Minibinder variants against ribosome maturation factor RimM

The target was ribosome maturation factor RimM from Actinomycetota.

Target sequence: MTDLLVVGRVGKAHGLRGEVYVDLVTDRTERLAPGSVLHAGTRLLTVLASKPQQTRWLVQFEGVNDRAAAEALTKTELEAEPIADPEAVWVHELIGSRVVERDGTDRGRCVGVLANPAHDILELESGALVPTIFILSCADGITTIDPPEGLFAVYED

Starting binder sequence: NYEDVVIAYIIVGKEALSEEELRRVRRVVEEVKEIVRELIDDRVKKILVMFLPYVKKDGTLHVLVIILITDYDGNLYTIRLYFEAN

Every structure and effect reported here came from computer prediction of the interface, not from measurement.

Trial 1. With methionine in place of the binder's Leu64, the complex was predicted to be about as stable as before. Leucine, on the third strand, had rested against the target's Asn116, and methionine did likewise, so the two similarly sized nonpolar side chains appeared interchangeable here. The starting design remained the parent, the best design so far and the base for the next mutation.

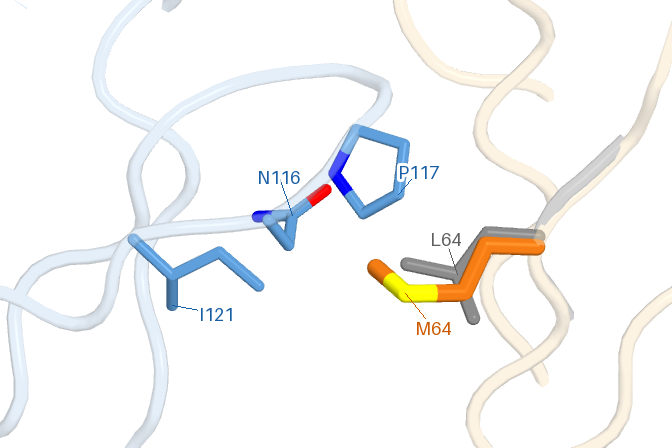
Methionine (orange) in place of the binder's Leu64 (gray), with target residues Asn116, Pro117 and Ile121 (blue). These views use one predicted model apiece and draw its polar contacts as dashes; the description keeps to bonds found in a majority of the models.

Trial 2. Predicted binding was weaker with isoleucine in place of Thr70. This third-strand threonine had touched the target's Val154 and hydrogen-bonded to its backbone. The variant could not be placed reliably on the target. Isoleucine is branched like threonine but has no hydroxyl, so the loss of a polar link to the target backbone was a plausible cause.

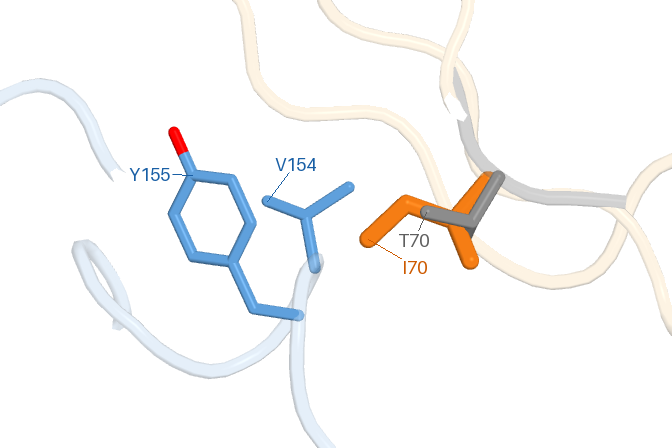
Isoleucine in place of Thr70, overlaid on the parent's pose, with target residues Val154 and Tyr155.

Trial 3. The variant with leucine in place of Lys46 was predicted to be a far weaker binder than the parent. From the second strand, lysine had lain against the target's Val154 and hydrogen-bonded to the backbone of Ala153 and Glu156 on either side. No dependable pose emerged for the variant. Leucine offers hydrocarbon but no amino group, which suggested that those hydrogen bonds mattered.

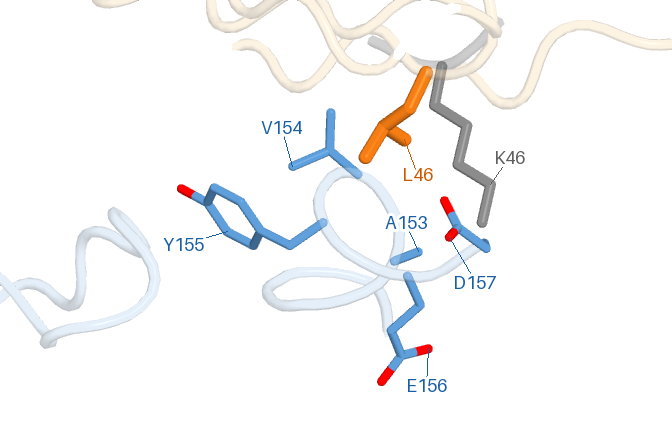
Leucine in place of Lys46, overlaid on the parent's pose, with target residues Ala153 through Asp157.

Trial 4. With glutamine in place of Met50, the modelled binder held the target much less firmly. Methionine, on the second strand, had nestled against the target's Pro131 and Leu151. The variant's contacts were uncertain, but glutamine has a similar reach, so the likely problem was bringing a polar amide to a hydrophobic patch.

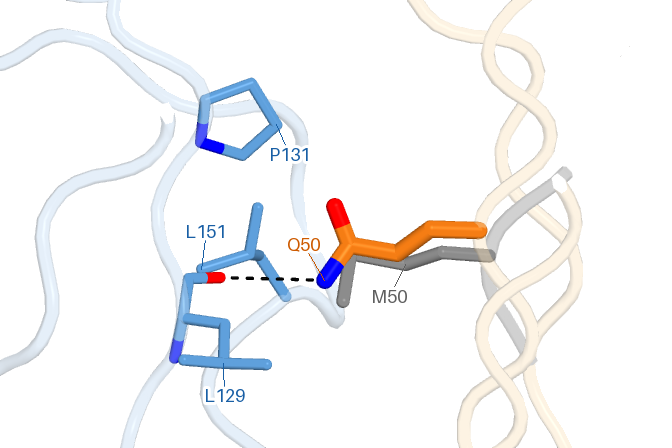
Glutamine in place of Met50, with target residues Leu129, Pro131 and Leu151.

Trial 5. Computed affinity fell sharply with phenylalanine in place of Val12. This valine sat in a binder loop and met the target's Pro131 and Phe134. The variant had no trustworthy pose. Since both side chains are hydrophobic, the ring may simply have been too large for the space that valine filled.

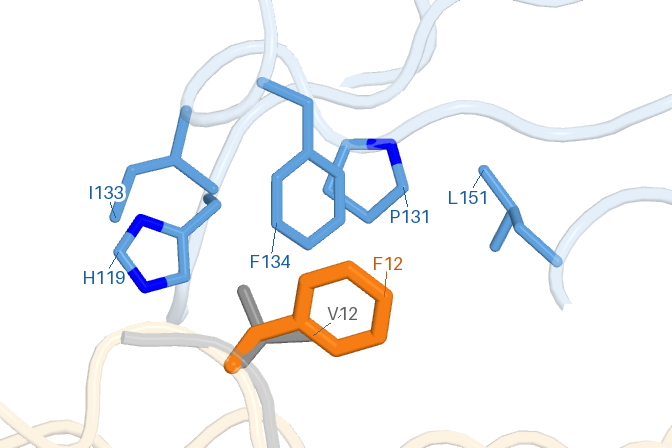
Phenylalanine in place of Val12, overlaid on the parent's pose, with target residues including Pro131, Ile133 and Phe134.

Trial 6. Once the binder had threonine in place of Leu76, the complex was predicted to be far less stable. Leucine, on the fourth strand, had leaned on the target's Tyr155. The new arrangement was unresolved, but threonine is shorter and more polar and would probably cover that aromatic side chain poorly.

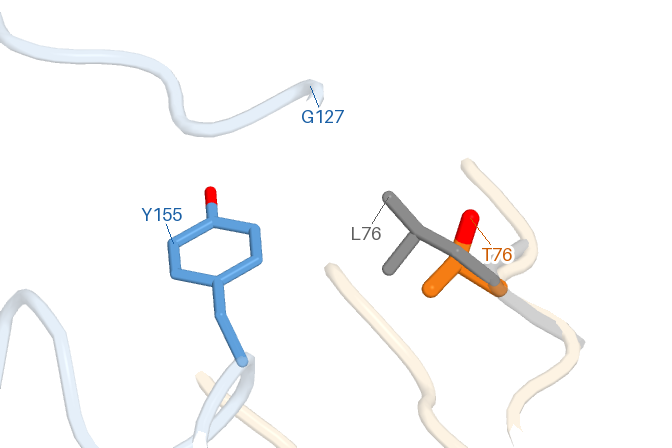
Threonine in place of Leu76, overlaid on the parent's pose, with target residues Gly127 and Tyr155.

Trial 7. Modelled binding was weaker with tyrosine in place of Leu76, though the loss was smaller than with threonine. The pose was too uncertain to show whether contact with the target's Tyr155 survived. Together, the two trials suggested that this position preferred a medium-sized nonpolar side chain to either a small polar one or a bulky ring.

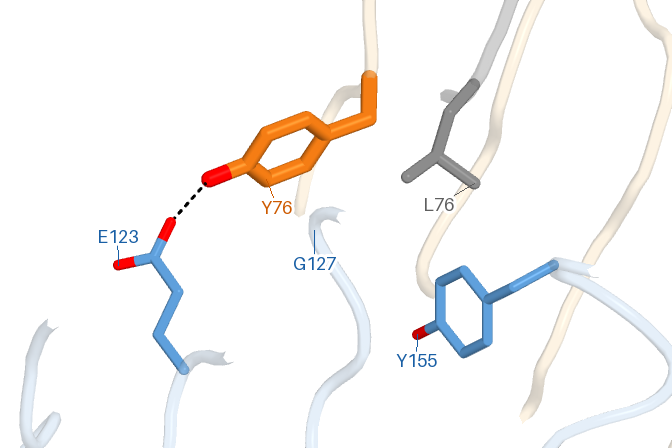
Tyrosine in place of Leu76, with target residues Glu123, Gly127 and Tyr155.

Trial 8. A variant with valine in place of Ile47 and arginine in place of Leu52, both on the second strand, was predicted to be a much weaker binder. Ile47 had only grazed the target's Val154, whereas Leu52 had sat against the target's Ala118 and His119. Putting a long, charged side chain at that packed position may have been costly, but the variant gave no reliable pose, and neither mutation was tested alone.

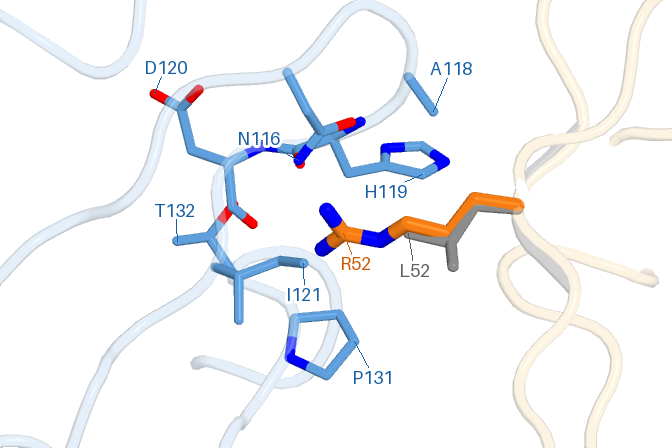
Arginine in place of Leu52, overlaid on the parent's pose, with target residues including Ala118, His119 and Pro131.

Trial 9. With isoleucine in place of Tyr82, the binder was expected to hold the target far less firmly. Tyrosine, on the fourth strand, had lain against the target's Pro117, a common pairing for aromatic rings. The shorter, branched isoleucine may have fitted this spot poorly, although no credible pose was available to explain so large a loss.

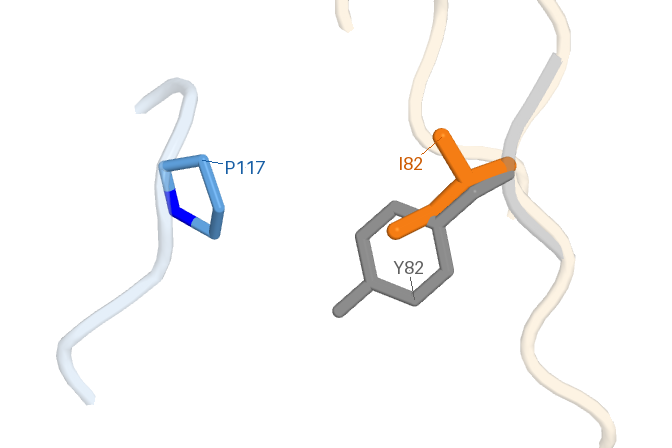
Isoleucine in place of Tyr82, overlaid on the parent's pose, with target residue Pro117.

Trial 10. Relative to the parent, predicted affinity rose greatly with arginine in place of Thr70. Arginine kept the contact with the target's Val154 and traded threonine's hydrogen bond there for bonds to the target backbone at Tyr155 and Glu156. It also formed a salt bridge with the target's Asp157. A long, positively charged hydrogen-bond donor seemed well suited to this acidic end of the target chain, consistent with the poor showing of nonpolar isoleucine in trial 2. This variant became the parent.

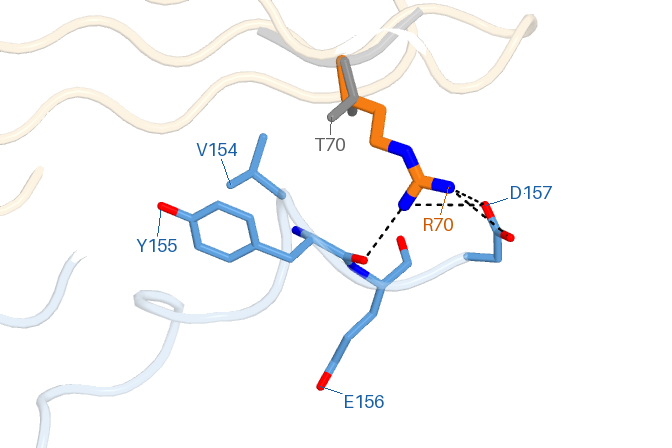
Arginine in place of Thr70, with the earlier binder overlaid on the new pose and target residues Val154 through Asp157.

Trial 11. When the binder acquired phenylalanine in place of Ile10, the modelled complex became less stable. Isoleucine, on the first strand, had contacted the target's Pro148 and Leu151. Phenylalanine kept both and added the target's Gly150, while the binder's Leu52 picked up contact with the target's His119. These gains did not explain the loss, though the ring may have fitted less comfortably. Ile10 was retained.

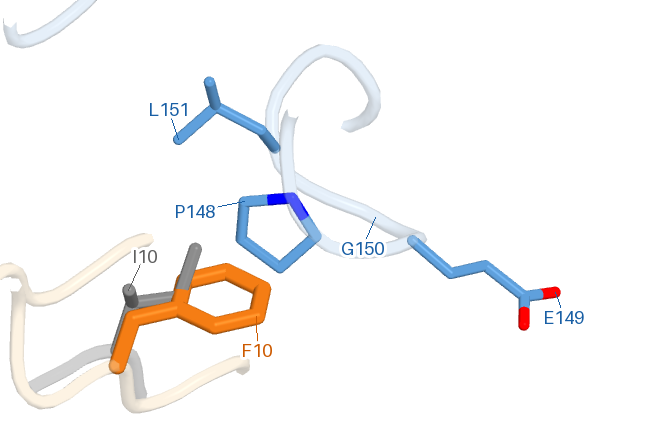
Phenylalanine in place of Ile10, with target residues Pro148 through Leu151.

Trial 12. Predicted binding was about the same with tyrosine in place of Ala8. This first-strand alanine had only brushed the target's Gly150. Tyrosine settled against both Gly150 and nearby Ala153, and the binder's Arg70 gained a hydrogen bond to the target backbone at Val154. The position apparently had room for a ring but drew no clear benefit from it, so the parent was unchanged.

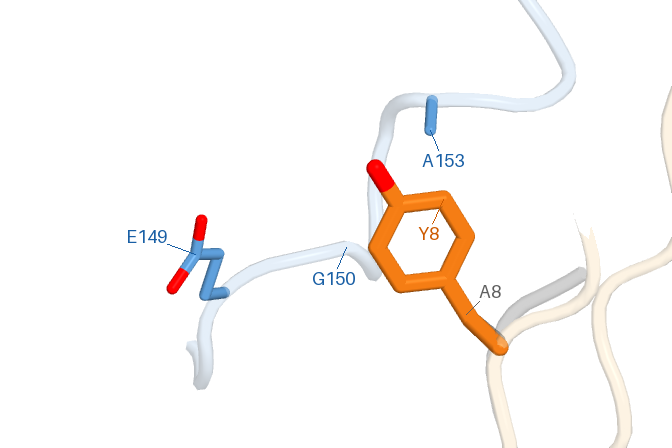
Tyrosine in place of Ala8, with target residues Glu149, Gly150 and Ala153.

Trial 13. The variant with isoleucine in place of Leu48 was computed to be a far weaker binder. Leucine, on the second strand, had fitted against the target's Leu151 and Val154, whereas the variant could not be positioned with confidence. The two side chains are nonpolar isomers, which pointed to shape: branching closer to the backbone may have spoiled the fit.

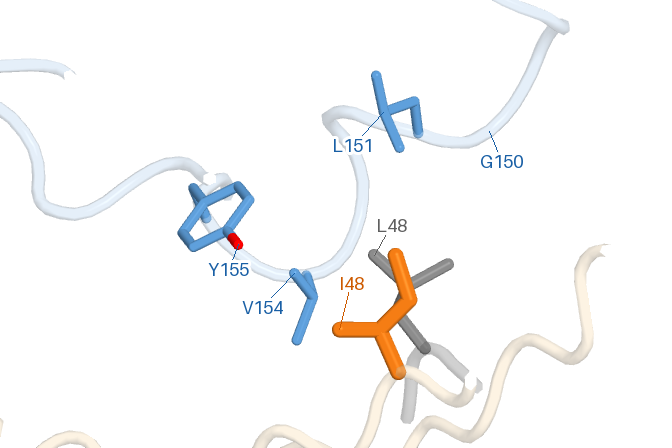
Isoleucine in place of Leu48, with target residues Gly150, Leu151, Val154 and Tyr155.

Trial 14. With asparagine in place of Leu48, the binder was predicted to hold the target less firmly. Asparagine kept the contact with the target's Val154 but exchanged packing against the target's Leu151 for hydrogen bonds to the backbone of that residue and of Gly150. Those bonds apparently did not repay the lost hydrophobic contact. Asparagine branches at the same carbon as leucine, which may be why it cost less than isoleucine. Leu48 stayed.

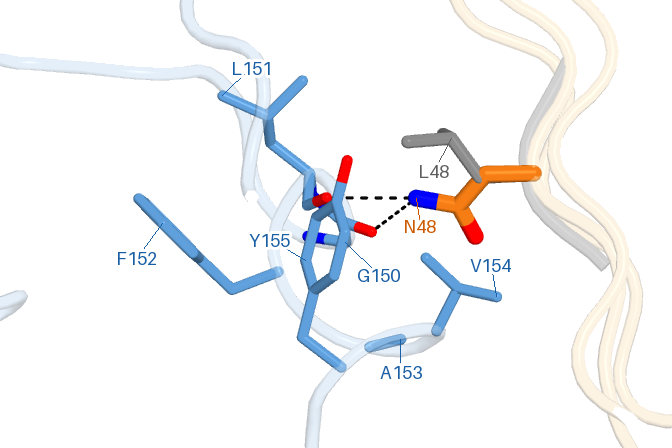
Asparagine in place of Leu48, with target residues Gly150 through Tyr155.

Trial 15. With asparagine in place of Leu64 and valine in place of Leu68, both on the third strand, computed affinity increased greatly. Where leucine had simply touched the target's Asn116, Asn64 hydrogen-bonded to it, pairing one amide with another. Leu68 had contacted the target's Val154 in the parent, and the smaller Val68 met both that residue and Tyr155. Either the polar match or the altered packing could have helped, and the trial did not separate them. Both mutations joined Arg70 in the new parent.

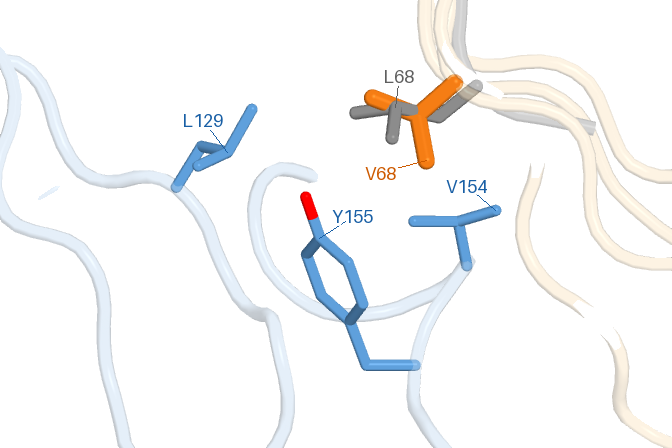
Valine in place of Leu68, with target residues Leu129, Val154 and Tyr155.

Trial 16. Given aspartate in place of Tyr82, the binder was predicted to form a more stable complex. In this parent, tyrosine made only glancing contact with the target's Pro117, as did aspartate, while the binder's Asn64 gained packing against that proline. The ring may have mattered less by now than in trial 9, and a small polar residue may have let its neighbours settle closer. The contacts at position 82 did not themselves explain the gain. Asp82 was carried forward.

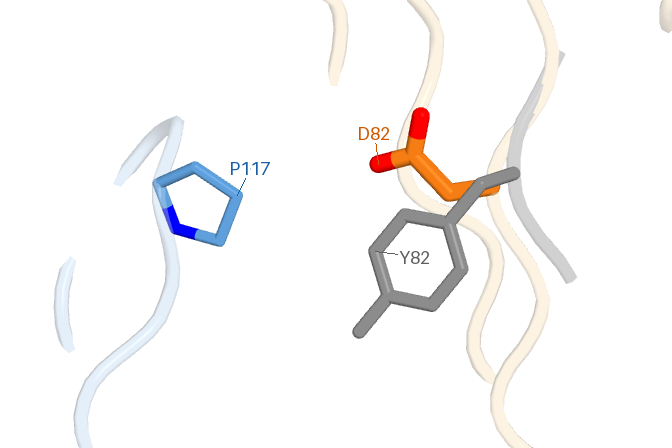
Aspartate in place of Tyr82, with target residue Pro117.

Trial 17. Modelled binding was weaker with phenylalanine in place of Asn64. The ring touched the target's Asn116 and Pro117 but lost asparagine's hydrogen bond to the former, and a new contact between the binder's Leu52 and the target's His119 did not compensate. This suggested that the hydrogen bond was useful, although the bulk of the ring could also have contributed. The parent was kept.

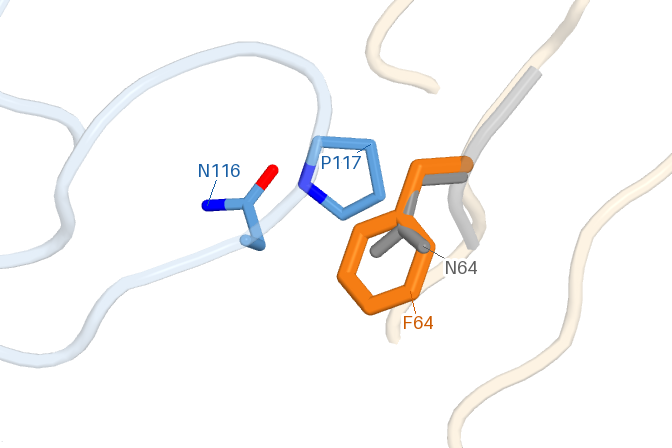
Phenylalanine in place of Asn64, with target residues Asn116 and Pro117.

The best design overall came from trial 16. It carried asparagine in place of Leu64, valine in place of Leu68, arginine in place of Thr70 and aspartate in place of Tyr82. Its interface was modelled with confidence, and its predicted binding was far stronger than that of the starting design.

Final binder sequence: NYEDVVIAYIIVGKEALSEEELRRVRRVVEEVKEIVRELIDDRVKKILVMFLPYVKKDGTLHVNVIIVIRDYDGNLYTIRLDFEAN

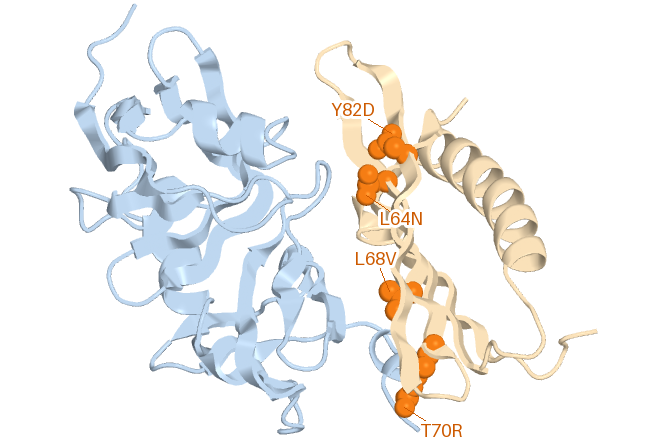
The final complex, with the target in pale blue, the binder in pale orange and the side chains that differ from the start as orange spheres.

Against RimM, the predictions favored a closely fitted hydrophobic centre built from medium-sized side chains. The binder's Ile10, Leu48 and Met50 gathered around the target's Leu151, while its Val12, Met50 and Leu52 met the target's Pro131. Binder residues Val68 and Leu76 covered the target's Tyr155. The binder's Tyr54 and Ile66 also made contact but were never varied.

Around that centre, the predictions favored polar side chains with specific partners. Long, positively charged residues at binder positions 46 and 70 hydrogen-bonded to the backbone near the target's acidic end, and Arg70 also paired with the target's Asp157. An amide at binder position 64 matched the target's Asn116, although its advantage over leucine was seen only together with Val68. With those residues present, aspartate was preferred to tyrosine at position 82.

The predictions disfavored aromatic rings at binder positions 10, 12, 64 and 76, polar replacements at 48, 50 and 76, nonpolar replacements at 46 and 70, and isoleucine at 48 or 82. Arginine at 52 was suspect but never tested alone. Overall, they favored matching the shape and polarity of each target patch over simply adding contacts.